# Mutations in a minibinder against a putative bacterial aspartyl beta-hydroxylase

The site on this putative bacterial aspartyl beta-hydroxylase mixes aromatic rings with polar groups across a set of strands and adjoining loops. A binder has to cover the nonpolar surface without leaving buried polar atoms short of hydrogen-bond partners. The starting point is a helical minibinder of 77 residues. All structures and binding outcomes described here are computed predictions, not measurements.

Target sequence: MNAAFYPLDDFPPLARLADHCALIQREVAALQAPLLDIDRTDKPHQQVHAELDEHLRQGGSYGWLKGWGAAGGNRDWTQYPLLFQDTPLAPALAALPQTLALLQTLDGIKVASLARLAPHSFLSTHRHPEIRAEGLLQMHLTLSAASEANYAYLNVAGQFHQHQAGSAVIFDGSQDHFVVNASQAPRTILYLEFNKARAGR

Starting binder sequence: MYEHLSKKERLRVLIQRVAEIFHKYFFDEEITKEEGKKEAKKIAEENGVSNKKLKALENAFFDSKPYLDEDGEVIKL

The predicted pose of the binder on its target:
């Protein structure tokens, strides 16, 4: 069976990305973006991007999408899209130029986004079989979490990683996994889906 | 003690308290697994949260089992 977690140092370009966490943290901390009324639940990325494009065409601002796990979109689990299939989304590049410059040094990134989990929030056990089928792995680089009483975790196949600011983990999301933020502050990560063979060079 | 909270609010309290207990068990090594499960059960009773929800949290945090309820369904907030 494949491992639940993979050493970050087996992926030098991603380890280098994690080394720049402070720059990403500062840029993201300055981000001012609304929560949009766009629910990504059960939509392919291309449909979500088309809805974002239409929202912008109508004069709206780029911002956070409602995630899955709640009817009408989950306000407690939100994503801010950055890059798809190695190509930056133009509004994200405009808002986070230094973060996107770092991401553009990578190869084989299917998805990059910011992901935010509200206080007292929980995504129950799920799996993404397409991760294994497409030869991908996932990465969480924790940008912010509660400074005191931090109880934010990722569990993959029964093994735990605590989300702490500056920490990074690579994992196989085709196995059972869940996340929880039982803390008083939001937890925000840089989330990647990447090609295991290409991102290792 | 939590009689005036909504069902969702009581579940959020349980999740936070169970996570705190889990941290003391797993990361801080201050209590045993059995002590942690006993305290989690007490908190669930105090908050009026169903045994189904408590069992799922115990499975996930203490028993390293799939995060499913007794019926094999995914638990959602």
């Amino acid at each position: 069976m494949n491992a639940a977690f993979y050493p970050l140092d087996d992926f030098p370009p991603l380890a280098r990305l994690a080394d720049h966490c402070a720059l990403i943290q500062r840029e993201v901390a300055a981000l001012q973006a609304p929560l949009l009324d766009i629910d990504r639940t059960d939509k392919p990325h291309q449909q979500v991007h088309a809805e974002l494009d239409e929202h912008l065409r109508q004069g709206g601002s780029y911002g956070w999408l409602k995630g899955w796990g709640a009817a009408g979109g989950n306000r407690d689990w939100t994503q801010y899209p950055l890059l798809f299939q190695d190509t930056p989304l133009a509004p994200a590049l405009a808002a986070l130029p230094q973060t996107l410059a770092l991401l553009q040094t990578l190869d084989g990134i299917k998805v990059a986004s910011l992901a935010r989990l509200a206080p007292h929030s929980f995504l129950s056990t799920h799996r993404h079989p397409e991760i294994r089928a497409e030869g991908l792995l996932q990465m969480h680089l924790t940008l912010s979490a509660a400074s005191e009483a931090n109880y934010a975790y990722l569990n993959v196949a029964g093994q735990f990683h605590q989300h702490q600011a500056g920490s990074a983990v690579i994992f196989d999301g085709s196995q059972d996994h869940f996340v929880v933020n039982a803390s008083q502050a939001p937890r925000t990560i840089l989330y990647l889906e990447f090609n295991k063979a290409r991102a290792g060079r | 003690m939590y009689e005036h909270l909504s069902k969702k609010e009581r579940l959020r309290v349980l999740i936070q308290r169970v996570a705190e207990i889990f941290h003391k068990y797993f990361f801080d090594e201050e209590i045993t697994k059995e002590e942690g499960k006993k305290e989690a059960k007490k908190i669930a009773e105090e908050n009026g949260v169903s045994n189904k929800k408590l069992k799922a949290l115990e499975n996930a945090f203490f028993d390293s089992k799939p995060y499913l309820d007794e019926d094999g369904e995914v638990i959602k907030l």

Every mutation is in the binder, and each trial is compared with the working design, the best variant up to that point.

Trial 1. A19→N in helix 1 is predicted to be damaging. The alanine lies at the edge of contact with target Y151, Y153 and A182, and the mutant cannot be placed reliably. A larger, polar amide probably fits poorly in this mostly nonpolar space.

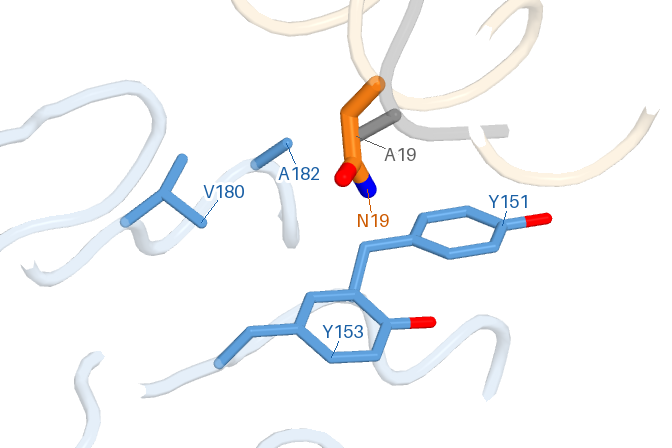
A19→N near target Y151, Y153 and A182, with the old side chain gray, the new one orange and target residues blue. In every panel, a dashed line is a polar contact in that particular model; the text follows the consensus of the predictions, so the two can differ.

Trial 2. The loop mutation P66→T is expected to reduce affinity. Proline only grazes target T125 and D176, yet threonine leaves the binding mode uncertain. Such light contacts explain little, though the proline ring may help shape the loop.

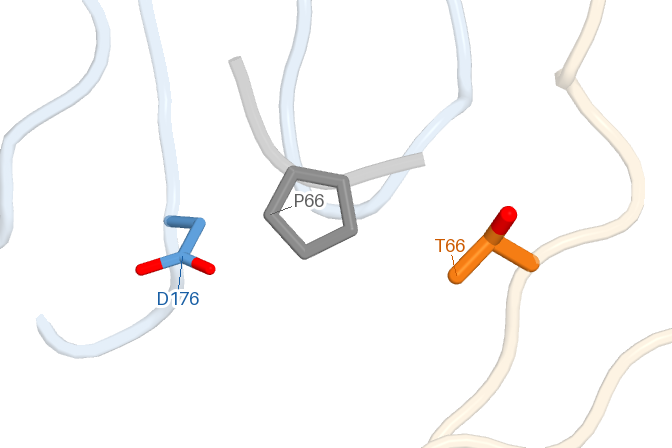
P66→T near target D176, with the variant laid onto the earlier design's pose.

Trial 3. For Q16→P in helix 1, the predicted effect is negative. Glutamine hydrogen-bonds to target H120 and rests against H120 and A182, whereas proline yields no dependable complex. Proline removes the side-chain amide and can strain a helix, changes that this interface seems unable to absorb.

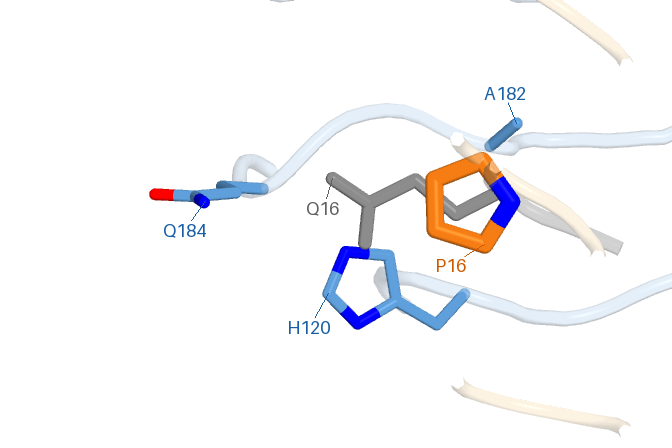
Q16→P with target H120, A182 and Q184.

Trial 4. With I15→F in helix 1, the modelled interface improves greatly. Isoleucine meets target F122, while phenylalanine spreads over target H120, S121, V180, N181 and A182, plausibly filling space that the smaller residue leaves open. Other contacts shift: binder S64 gains a hydrogen bond to target N155, for example, and binder Y67 loses its backbone hydrogen bond to target T125. F15 enters the working design.

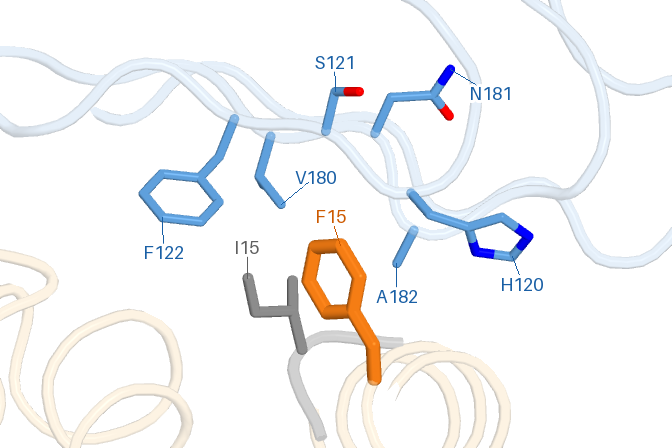
I15→F with target H120, S121, F122, V180, N181 and A182.

Trial 5. F27→W in helix 1 has a negative predicted effect, so F27 stays. Both rings lie against target Y153 and F160, and binder F15 even adds contact with target F122. The contacts do not account for the decline.

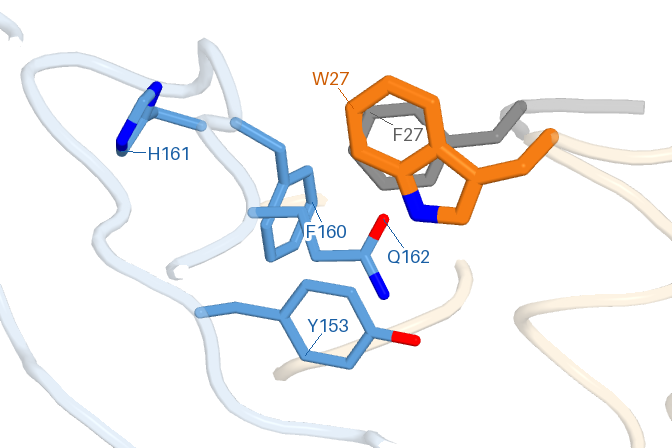
F27→W beside target Y153, F160, H161 and Q162.

Trial 6. F26→Y in helix 1 is expected to enhance affinity and is carried forward. Tyrosine preserves the ring contact with target F160 and adds a hydrogen bond to that residue's backbone. The benefit probably comes from pairing a polar group on the strand at no cost in packing.

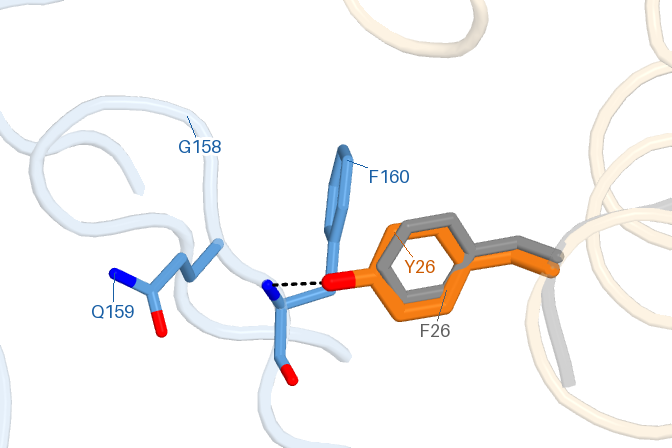
F26→Y beside target G158, Q159 and F160.

Trial 7. The loop mutation Y67→P is predicted to be tolerated, with essentially no change. In the working design, tyrosine only brushes target S124, while proline sits against target F122 and S124. The closer fit brings no clear advantage, and Y67 is retained.

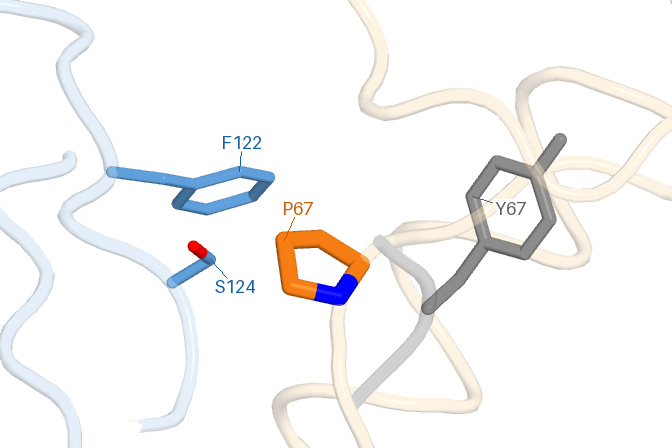
Y67→P next to target F122 and S124.

Trial 8. R12→Q and F22→L in helix 1, combined with L77→F at the C-terminus, are predicted to be damaging. Binder Q12 still meets target H120, binder L22 still meets target Y153 and F160, and binder F77 reaches target F122 as well as H120. Elsewhere, binder Y26 gains target Q159, but binder F15 and F61 lose target S121 and Y153, respectively. No single mutation can be blamed, and none is kept.

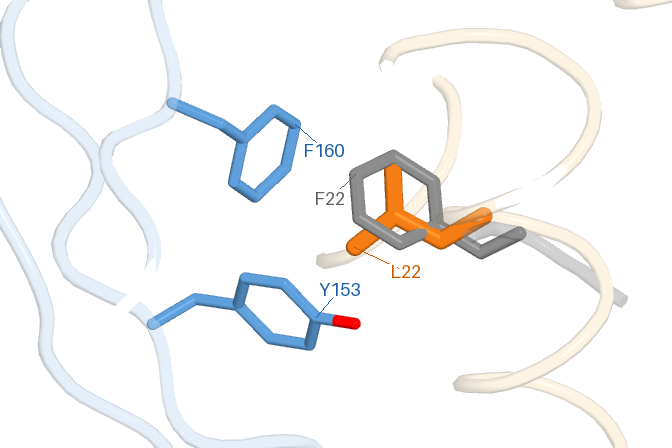
F22→L beside target Y153 and F160.

Trial 9. The modelled interface deteriorates with Y26→K in helix 1. Tyrosine's packing and hydrogen bond to the backbone of target F160 give way to a glancing contact. A flexible, charged chain appears to be a poor substitute for the ring, even though binder Q16 gains a hydrogen bond to target H120.

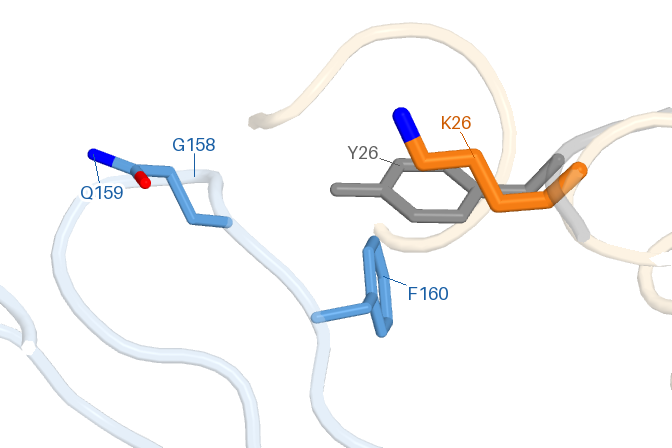
Y26→K with target G158, Q159 and F160.

Trial 10. Q16→P, now in a helix carrying F15 and Y26, has a neutral predicted effect and is not adopted. Proline keeps glutamine's contact with target Y151 but lacks its hydrogen bond to target Q184. The backbone of binder R12 gains hydrogen bonds to target H120 and Q184, while binder F15 loses some packing. These shifts may offset one another, and the contrast with trial 3 suggests that a mutation's cost depends on the surrounding interface.

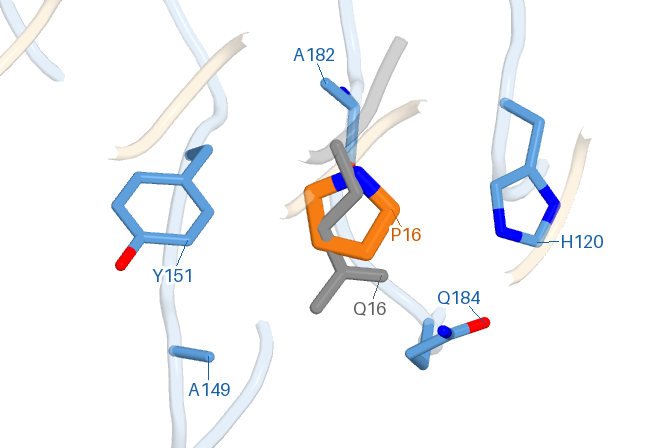
Q16→P with target H120, Y151 and Q184.

Trial 11. F22→Y in helix 1 is expected to reduce affinity sharply. Phenylalanine nestles against target Y153 and F160, but tyrosine holds no lasting contact, and binder S64 loses its hydrogen bond to target N155. Unlike at binder position 26, the added hydroxyl may find neither room nor a partner.

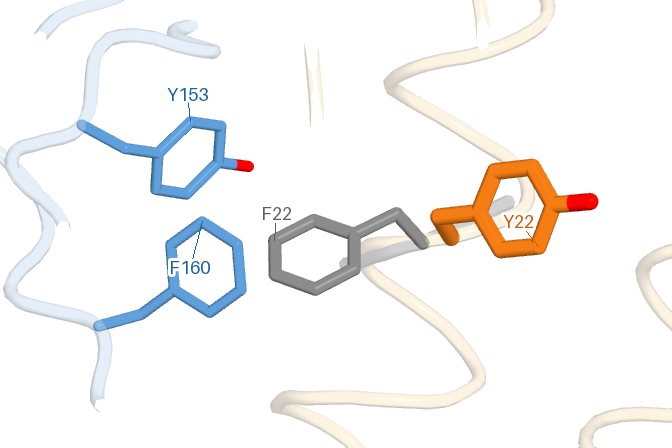
F22→Y beside target Y153 and F160.

Trial 12. For Y26→T in helix 1, the predicted effect is strongly negative. Threonine gives up both the packing and the hydrogen bond at target F160, and neighbouring binder F27 loses target F160 and Q162. The short, branched side chain probably cannot span the gap to the strand.

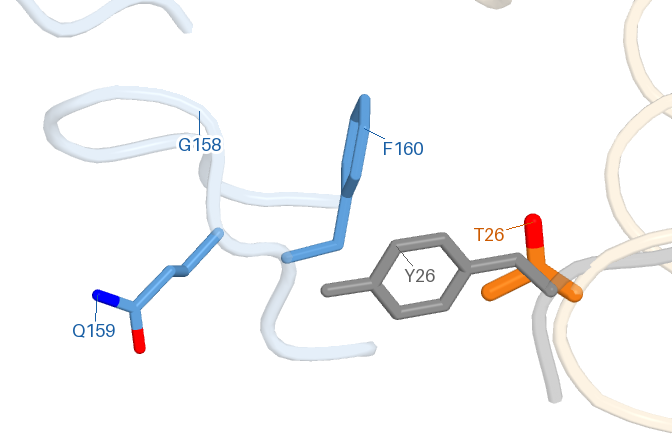
Y26→T with target G158, Q159 and F160.

Trial 13. With F22→I in helix 1, the modelled interface deteriorates severely. Isoleucine keeps target F160 but loses target Y153. Among other shifts, binder F61 also parts from Y153, and binder Q16 loses its hydrogen bond to target Q184. Hydrophobicity alone seems insufficient here without the reach and flat shape of the phenyl ring.

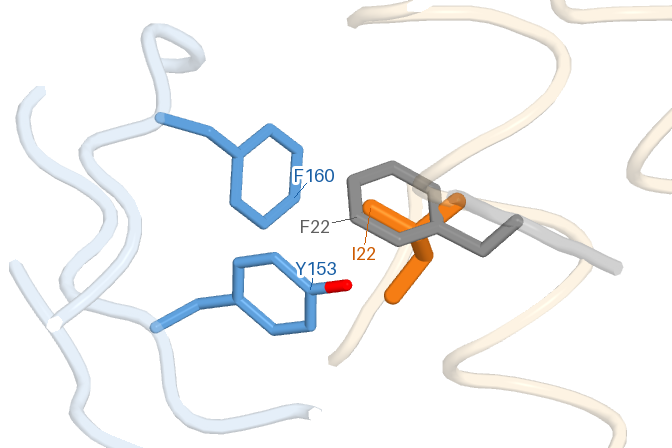
F22→I beside target Y153 and F160.

Trial 14. F22→R in helix 1 is predicted to be highly damaging. Once the ring against target Y153 and F160 is replaced, no reliable binding mode emerges. Burying a charge in this aromatic patch is probably costly, and F22 stays.

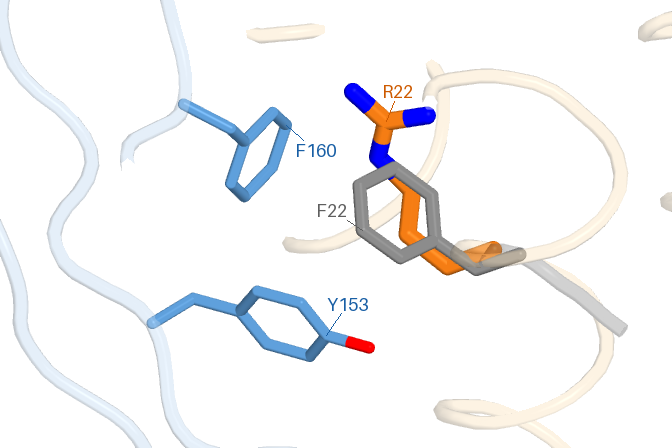
F22→R beside target Y153 and F160.

Trial 15. N47→L in helix 2, together with the loop mutations Y67→P and G72→E, is predicted to be advantageous. Binder position 47 makes no lasting target contact in either form. Binder P67 trades tyrosine's light touch on target S124 for packing against target F122, S124 and F178. Where glycine is unengaged, binder E72 meets target F122 and L123 and hydrogen-bonds to the S124 backbone. Binder K76 also gains a hydrogen bond to target N74. Because Y67→P alone is neutral, the gain probably needs at least one of its companions, but neither is tested separately. All three join the working design.

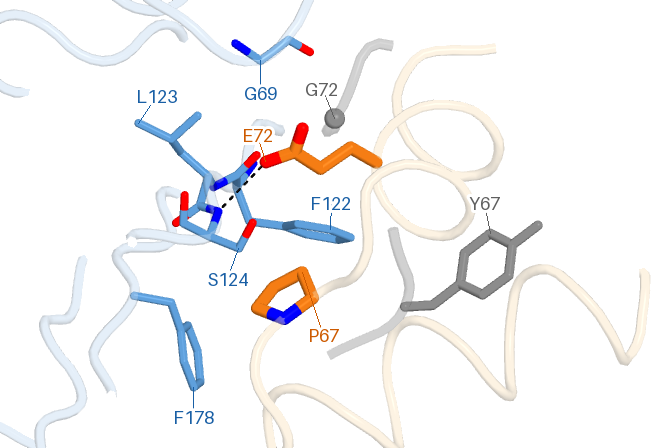
G72→E and Y67→P near target F122, L123, S124 and F178, with the old binder laid onto the new pose.

Trial 16. A60→M in helix 3 has a positive predicted effect and is kept. Alanine scarcely reaches target F160 and F178, whereas methionine lies against target F122, F178 and V180. Its long, flexible side chain plausibly fills a nonpolar gap. Binder S64 also recovers a hydrogen bond to target N155 lost in trial 15, and binder P66 gains target F122 and S124, although binder F15 gives up target S121 and F122.

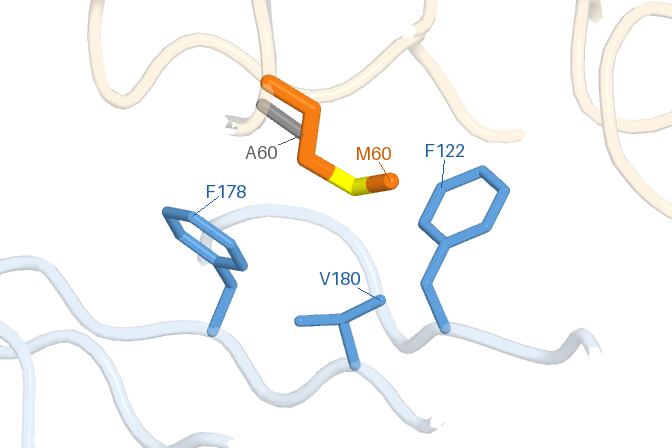
A60→M with target F122, F178 and V180.

The best design overall carries I15→F, F26→Y, N47→L, A60→M, Y67→P and G72→E. Its interface is modelled with confidence and is predicted to be far better than that of the starting binder.

Final binder sequence: MYEHLSKKERLRVLFQRVAEIFHKYYFDEEITKEEGKKEAKKIAEELGVSNKKLKALENMFFDSKPPLDEDEEVIKL

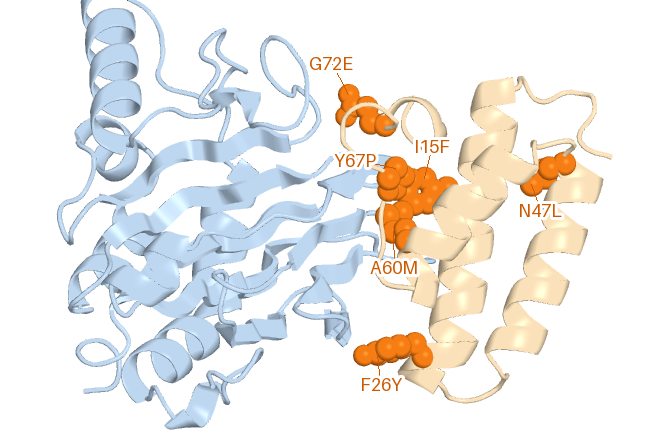
The final complex, with the target pale blue, the binder pale orange and side chains that differ from the start as orange spheres.

The predictions favor a binder that covers the target's strands with well-fitted aromatic and nonpolar side chains. On binder helix 1, this means phenylalanine at 15 against target H120, V180 and A182, phenylalanines at 22 and 27 against target Y153 and F160, and tyrosine at 26 to hydrogen-bond with the F160 backbone. Binder M60 and the loop prolines at 66 and 67 cover the patch around target F122 and F178, although P67 brings no gain alone. Hydrogen bonds from binder Q16, H23 and S64 to target Q184, Y153 and N155, respectively, accompany this packing.

The predictions disfavor a hydroxyl, a charge or a beta-branched side chain at binder position 22, loss of the ring at 26, tryptophan at 27, asparagine in place of the small alanine at 19, and threonine at 66. Proline at 16 is at best tolerated. Added bulk and polarity appear to help where they reach uncovered surface or a hydrogen-bond partner while preserving the aromatic packing.